# Minibinder design against ribonuclease E/G

The target is ribonuclease E/G from Gammaproteobacteria.

Target sequence, possibly one domain of the protein: AFVGHRNLDDTIFNTNIEATQAIARQLRLRNLGGIIIIDFIDMNNEDHRRRVLHSLEQALSKDRVKTSVNGFSALGLVEMTRKRTRESIEHVLCNECSTCHGR

Starting minibinder: NHSSVLILVVDAESDDEFEEAIEQLKEQMEAAKRAGEDGRSLLRRIKAALALIAKLTGSEDVKEAAEETVEEVKKILQ

A model of the two together, with the target as the first chain:
């Protein structure tokens, strides 16, 4: 059975929570840095917004690079930054053709 | 109403990475449109995100690319 609008709000909240995990994973896997802007599904519950931000911060805290989350803007956007390390050798090799591998 | 999560990532360390982020945004936008989100709503969301990233970076190159991207998105969402 359905719990009406409460069920929908919980579904949106859970979807956004899952998105925070996926975002953190993708930033690590692709070694993305710089400024990141995220537009989550609209939430009517302030507690849900706070918990989504906390979930994002916690997922990012497992990252070995420095991150910063600024929270929701007046327009509902979340801005964050992620600082890649200078020694990201894997990033260089993945993004550039190595002419020396033929040796 | 927002029916999906959109993510815009700008990496000021490489032009290739910014271009890739824009392509990923376009793919997310097309997926959201297929899932039923209104095109005018998507355009507003993308314009707001690109305006914010241009402001935060302070880069004229990013600002110009953001403006070009908005025009491309308008064509896609017609």
């Amino acid at each position: 059975a359905f719990v009406g609008h409460r069920n929908l709000d919980d579904t949106i909240f859970n979807t956004n929570i899952e998105a925070t995990q996926a975002i953190a994973r993708q930033l690590r896997l692709r070694n993305l840095g710089g400024i990141i802007i995220i537009d989550f599904i609209d939430m009517n519950n302030e507690d849900h917004r706070r918990r989504v931000l906390h979930s994002l911060e916690q997922a990012l805290s497992k990252d070995r690079v420095k991150t910063s989350v600024n929270g929701f803007s007046a327009l509902g956007l979340v801005e964050m930054t992620r600082k890649r390390t200078r020694e990201s050798i894997e990033h260089v090799l993945c993004n550039e053709c190595s002419t020396c591998h033929g040796r | 109403n927002h029916s999906s999560v959109l993510i815009l990532v700008v990496d000021a360390e490489s032009d290739d990475e910014f271009e890739e982020a824009i392509e990923q945004l376009k793919e997310q936008m097309e997926a959201a449109k297929r899932a039923g989100e209104d095109g005018r709503s998507l355009l507003r969301r993308i314009k707001a995100a690109l305006a914010l990233i241009a402001k935060l970076t302070g880069s004229e190159d990013v600002k110009e690319a953001a403006e070009e991207t908005v025009e491309e998105v308008k064509k896609i969402l017609q």

All structures and outcomes described here are computed predictions, and none is an experimental measurement.

## Round 1: Ala48 to Ser

Changing binder Ala48 to Ser reduces predicted binding relative to the starting design, which remains the reference, meaning the best design so far. Both side chains sit in the binder's second helix and only graze target Leu75 and Leu77. The contacts show no difference, but a hydroxyl may be poorly accommodated beside these leucines, and serine favors a helix less than alanine does.

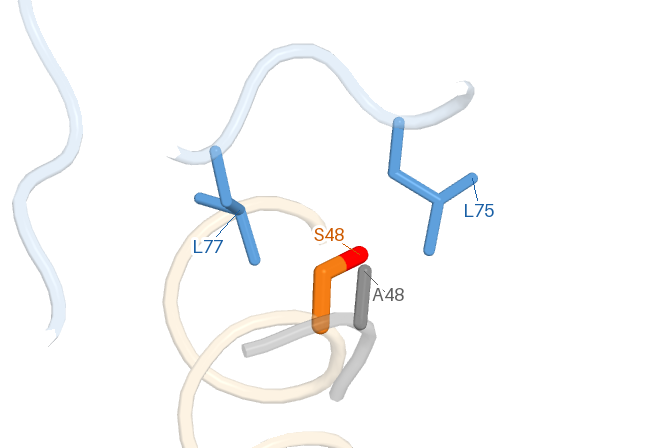
Binder Ala48 to Ser near target Leu75 and Leu77, with the old side chain in gray, the new one in orange and target residues in blue. Dashes in these pictures mark polar contacts in a single prediction; the text follows the consensus of the predictions, so the two can differ.

## Round 2: Val10 to Met and Glu20 to Gln

With Val10 to Met and Glu20 to Gln, computed binding drops sharply, and the complex cannot be modelled reliably. In the reference, binder Val10 lies in the strand and hydrogen bonds, backbone to backbone, with target Ile35. Glu20, in the first helix, forms a salt bridge with target Arg30. Methionine favors strands less than valine and glutamine lacks the charge, so either could be responsible.

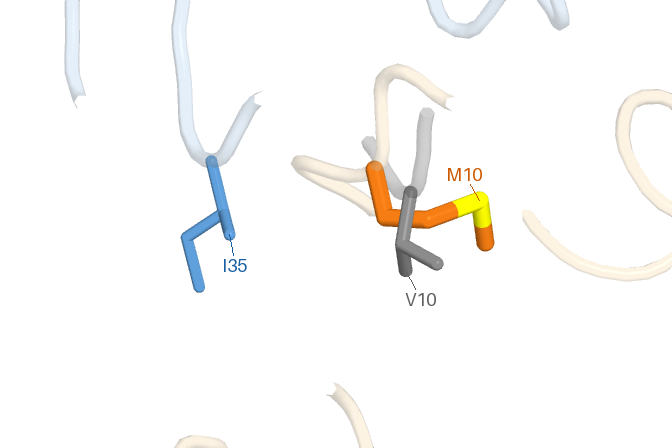
Binder Val10 to Met beside target Ile35.

## Round 3: Leu8 to Val and Val9 to Met

Leu8 to Val together with Val9 to Met gives a large predicted loss, with no dependable placement of the binder. Both positions are in its strand, where the Leu8 backbone pairs with target Ile37 and Val9 rests against target Leu32 and Ile36. Shrinking one side chain while lengthening its neighbor may upset the fit of the strand, though their effects cannot be separated.

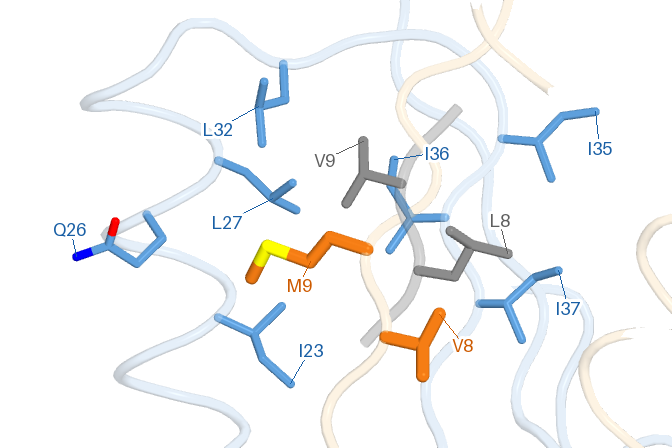
Binder Leu8 to Val and Val9 to Met, with target residues including Leu32, Ile36 and Ile37.

## Round 4: Leu56 to Val and Thr57 to Arg

Combining Leu56 to Val with Thr57 to Arg is predicted to diminish binding greatly, and the variant's position on the target is uncertain. In the reference, Leu56 of the second helix lies against target Ile35 and Glu79, while Thr57 in the following loop brushes target Ile35. Valine may fit this spot less well than leucine, and arginine could bring an unwelcome charge to a nonpolar surface.

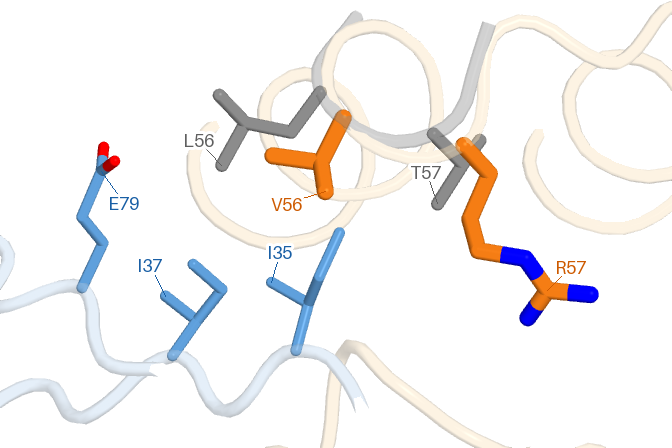
Binder Leu56 to Val and Thr57 to Arg, laid onto the reference pose near target Ile35, Ile37 and Glu79.

## Round 5: Ile7 to Val and Gln24 to Glu

Predicted binding is improved by Ile7 to Val and Gln24 to Glu, and this variant becomes the reference. In the binder's strand, Ile7 contacts target Ile23, whereas the smaller Val7 contacts both Ile23 and Ile38, perhaps because it lets the strand settle more snugly. In the first helix, Gln24 only skims target Arg30, but the negatively charged Glu24 forms a salt bridge with it. Either change or both could supply the gain, and both are carried forward.

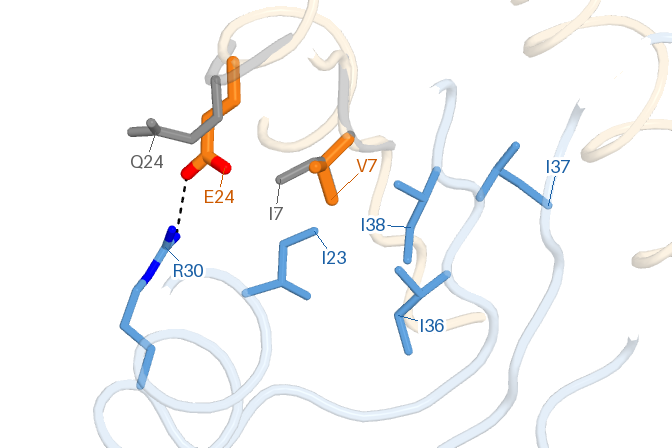
Binder Ile7 to Val and Gln24 to Glu, with target residues including Ile23, Arg30 and Ile38.

## Round 6: Ile53 to Val and Leu56 to Phe

Ile53 to Val with Leu56 to Phe sends computed binding far down. In the second helix, binder Ile53 nestles against target Ile35 and Ile37, while the shorter valine keeps only a faint contact with Ile37. Phe56 meets target Ile35 and Glu79 just as leucine does. Thinner hydrophobic coverage at position 53 is a plausible cause, but the bulk of the new ring may also count.

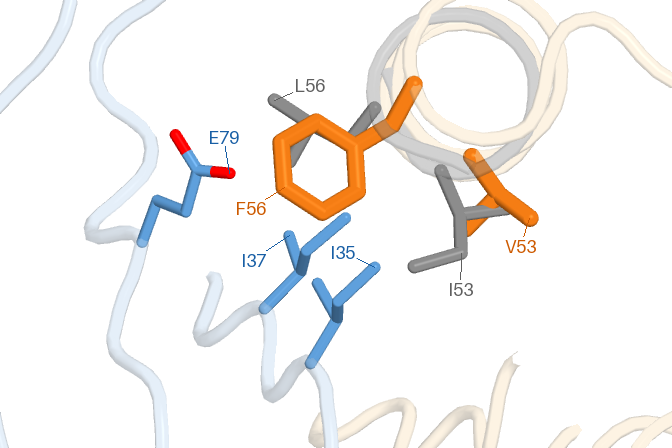
Binder Ile53 to Val and Leu56 to Phe against target Ile35, Ile37 and Glu79.

## Round 7: Leu8 to Pro and Arg45 to Ser

A large predicted loss follows Leu8 to Pro and Arg45 to Ser, and no trustworthy complex emerges. Binder Leu8 normally pairs with the backbone of target Ile37, and proline lacks the amide hydrogen used in strand pairing. Arg45, in the second helix, forms a salt bridge with target Asp39 and hydrogen bonds to its backbone. Serine has neither that charge nor that reach, so each substitution threatens a separate anchor.

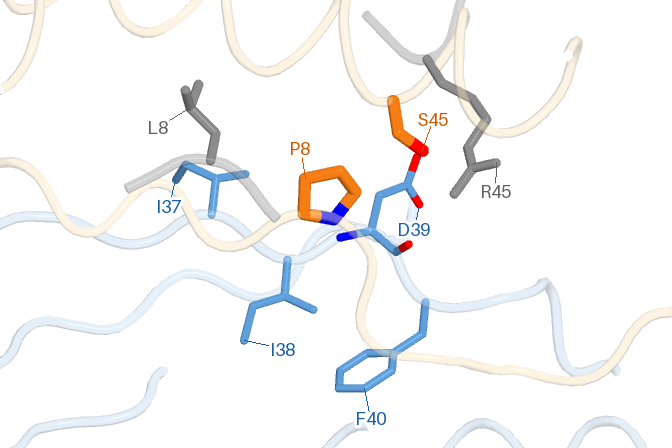
Binder Leu8 to Pro and Arg45 to Ser, laid onto the reference pose beside target Ile37 through Phe40.

## Round 8: Ser4 to Thr and Glu13 to Leu

For Ser4 to Thr plus Glu13 to Leu, predicted binding is strongly reduced. In the binder's N-terminal loop, Thr4 keeps serine's glancing contact with target Asp39 and Ile41. In the loop after the strand, Glu13 has no consistent target partner, and Leu13 just reaches target Arg84. These small differences do not explain the loss, although removing a negative charge near an arginine may contribute.

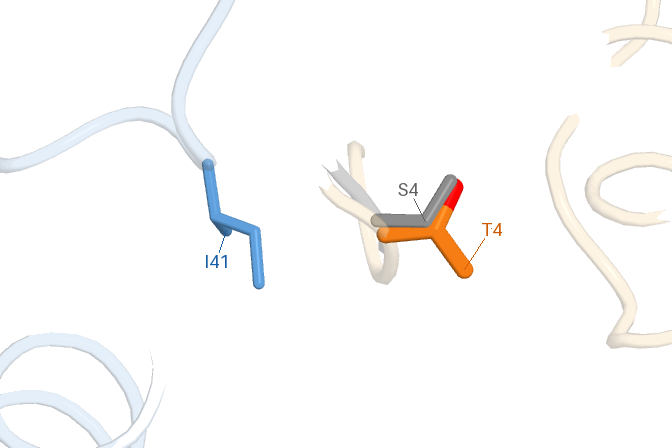
Binder Ser4 to Thr beside target Ile41.

## Round 9: Leu52 to Trp and Thr57 to Tyr

Leu52 to Trp and Thr57 to Tyr are together predicted to diminish binding severely, leaving the binding mode unresolved. In the reference, Leu52 of the second helix sits against target Ile37 and Leu77, and loop residue Thr57 lightly meets target Ile35. The aromatic replacements may need more room than is available, but neither is tested alone.

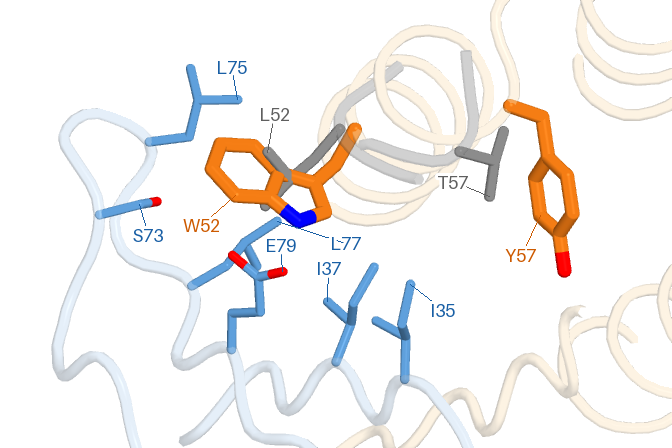
Binder Leu52 to Trp and Thr57 to Tyr, with target residues including Ile35, Ile37 and Leu77.

## Round 10: Leu52 to Met

Computed binding goes down with Leu52 to Met alone. The binder's methionine retains leucine's contacts with target Ile37 and Leu77, so no missing partner accounts for the result. This patch may prefer leucine's compact, branched shape to a flexible chain, an inference also compatible with the tryptophan variant.

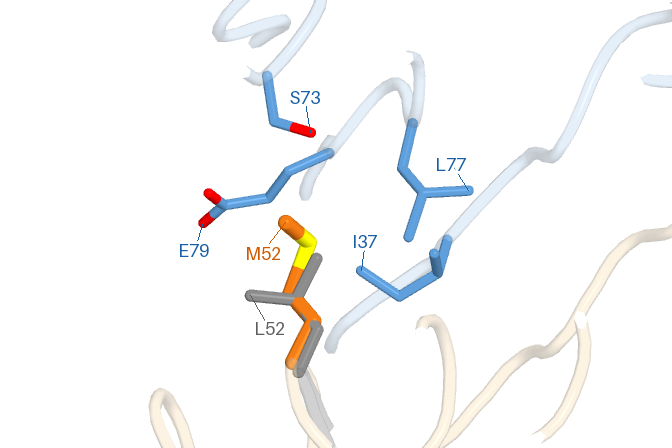
Binder Leu52 to Met near target Ile37, Ser73, Leu77 and Glu79.

## Round 11: Leu42 to Met

Leu42 to Met produces a large predicted loss. Neither side chain at this position in the second helix makes lasting contact with the target. Even so, the binder moves, and its Glu24 loses the salt bridge with target Arg30. The effect is probably indirect, perhaps arising from altered packing within the binder.

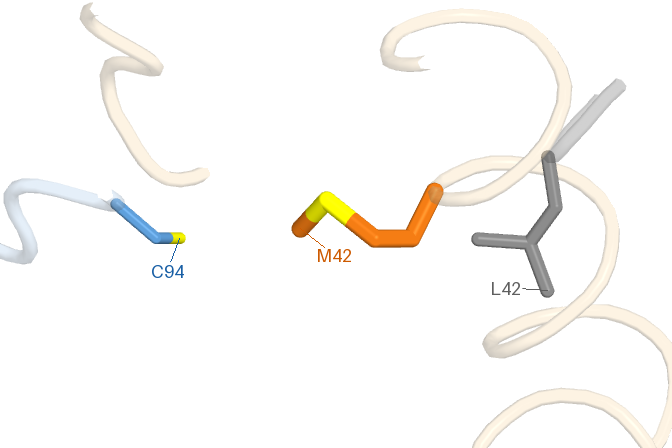
Binder Leu42 to Met near target Cys94, with the old binder laid onto the new pose.

## Round 12: Ser4 to Phe

When Ser4 changes to Phe, predicted binding is much reduced. The serine in the binder's N-terminal loop lies at the margin of target Asp39 and Ile41. Phenylalanine instead leans on target Glu96 and Ser98, and the binder is repositioned. These polar residues seem poor partners for a hydrophobic ring, and the new contacts do not translate into a gain.

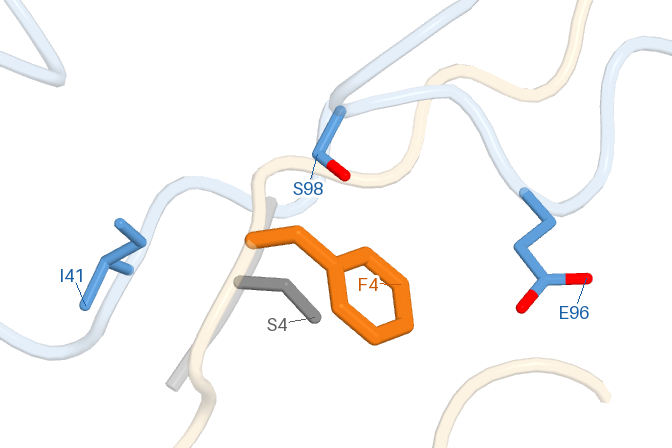
Binder Ser4 to Phe with target Ile41, Glu96 and Ser98.

## Round 13: Ser41 to Arg

Ser41 to Arg is predicted to boost binding, and the variant becomes the reference. Binder Ser41, in the second helix, has no regular target partner. Arginine has the length and positive charge to form a salt bridge with target Asp39, which binder Arg45 also engages.

The binder also settles into a different position. Its Val9 gains backbone pairing with target Leu93, and its Asp11 gains hydrogen bonds with the backbone of target Gly33 and with target Arg84. In exchange, binder Glu24 loses its salt bridge with target Arg30, Arg45 its hydrogen bond to the backbone of target Asp39, and Leu52 its contact with target Ile37. The gain belongs to this one substitution, but may reflect the rearrangement as much as the new salt bridge.

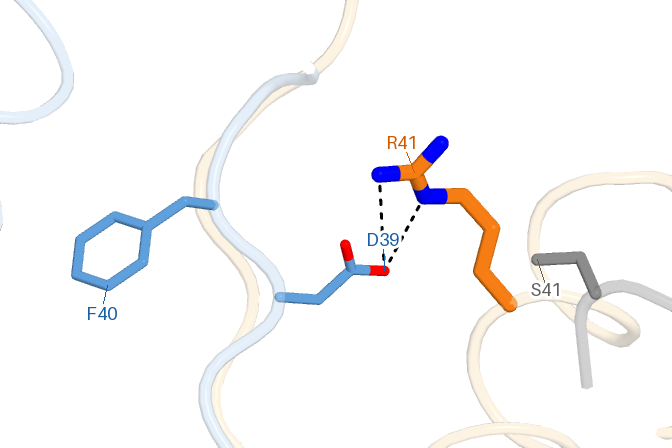
Binder Ser41 to Arg near target Asp39 and Phe40, with the old binder laid onto the new pose.

## Round 14: Glu13 to Trp

Computed binding falls steeply with Glu13 to Trp, and the model gives no reliable arrangement of the two proteins. In the current reference, binder Glu13 is well engaged: it lies along target Lys83 and Arg84, forms a salt bridge with Lys83 and hydrogen bonds to the Arg84 backbone. Tryptophan cannot supply that charge pairing. This result and the earlier leucine variant are both consistent with a preference for an acid near this basic target loop.

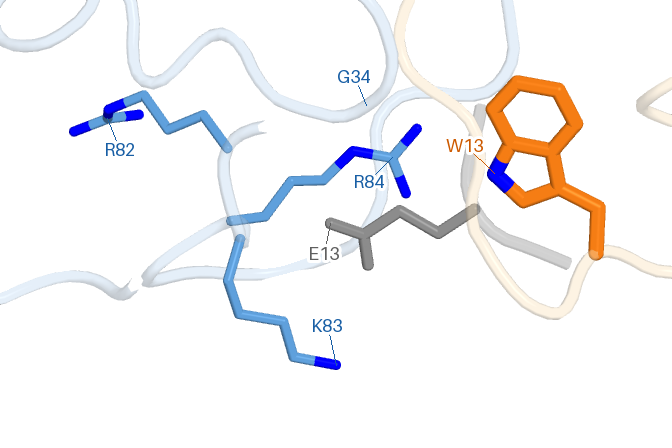
Binder Glu13 to Trp, laid onto the reference pose near target Gly34, Arg82, Lys83 and Arg84.

## Round 15: Glu17 to His

The result of Glu17 to His is a large predicted loss, with the binder's placement in doubt. Glu17, in the first helix, forms a salt bridge with target Arg84 in both the starting design and the reference. Histidine carries no negative charge, so losing that attraction is the likely explanation.

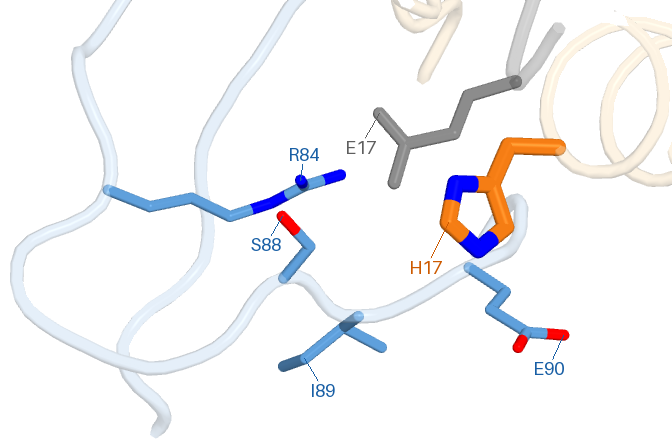
Binder Glu17 to His, laid onto the reference pose near target Arg84, Ser88, Ile89 and Glu90.

## Round 16: Ser3 to Ala

Ser3 to Ala is predicted to diminish binding markedly, and the complex is no longer modelled with confidence. Binder Ser3 lies in the N-terminal loop and has only a fleeting contact with target Ile41. That contact does not explain so large an effect.

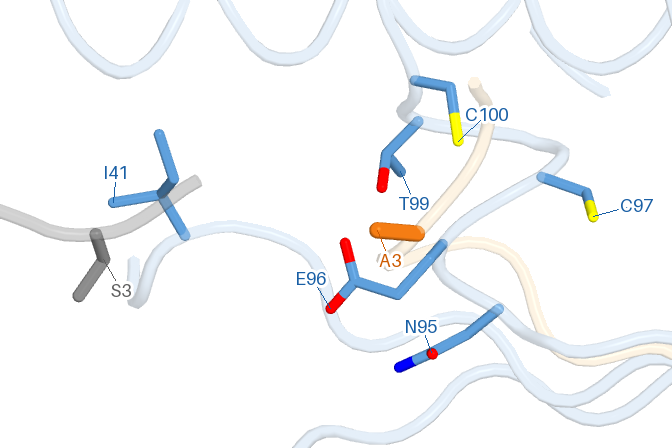
Binder Ser3 to Ala, laid onto the reference pose near target residues including Ile41, Asn95 and Glu96.

## The final design

The best design overall comes from round 13 and carries Ile7 to Val, Gln24 to Glu and Ser41 to Arg. Its predicted binding is greatly improved over the start, and its interface is modelled with confidence.

Final sequence: NHSSVLVLVVDAESDDEFEEAIEELKEQMEAAKRAGEDGRRLLRRIKAALALIAKLTGSEDVKEAAEETVEEVKKILQ

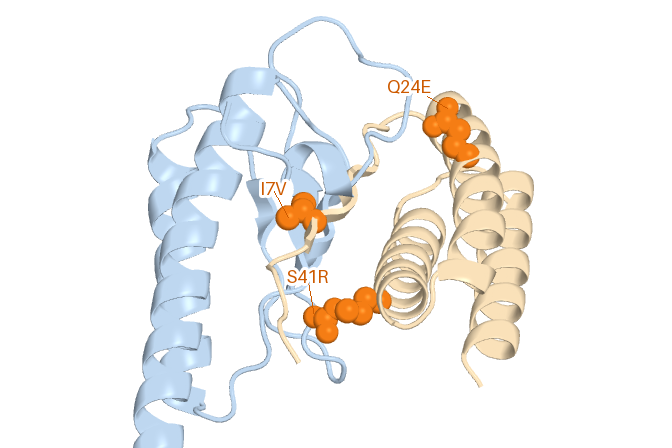
The final complex, with the target in pale blue, the binder in pale orange and the side chains that differ from the start as orange spheres.

## What this target wants from a binder

The predictions favor a binder strand that pairs with the target's strand. Binder Leu6, Leu8 and Val10 hydrogen bond through their backbones with target Asp39, Ile37 and Ile35, while Val9 pairs with target Leu93. The intervening positions suit compact, branched hydrophobic side chains: Val5 meets target Ala19, Phe40 and Ile41, Val7 meets target Ile23 and Ile38, and Val9 meets target Leu32 and Ile36.

The helices add aliphatic coverage, with binder Ala48 against target Ile37, Leu52 and Leu56 against target Ile35, and Leu25 against target Val92. Complementary charges flank this core. The models favor arginines at binder positions 41 and 45 for target Asp39, and acids at 11, 13 and 17 for the target's Lys83 and Arg84 loop. Binder Glu24 ends up against target His91 and the Val92 backbone, so its Arg30 salt bridge appears dispensable. Binder Glu20 lies near the like-charged target Glu90, a possible repulsion that is untested in this arrangement.

The predictions argue against aromatics at binder positions 4 and 13, histidine at 17, serine at 48, methionine at 42 or 52, and alanine at 3. Proline in the strand and size changes at 53, 56 and 57 also look risky, though that evidence comes only from paired substitutions. Even positions with little or no target contact, such as Ser3 and Leu42, are best treated as sensitive.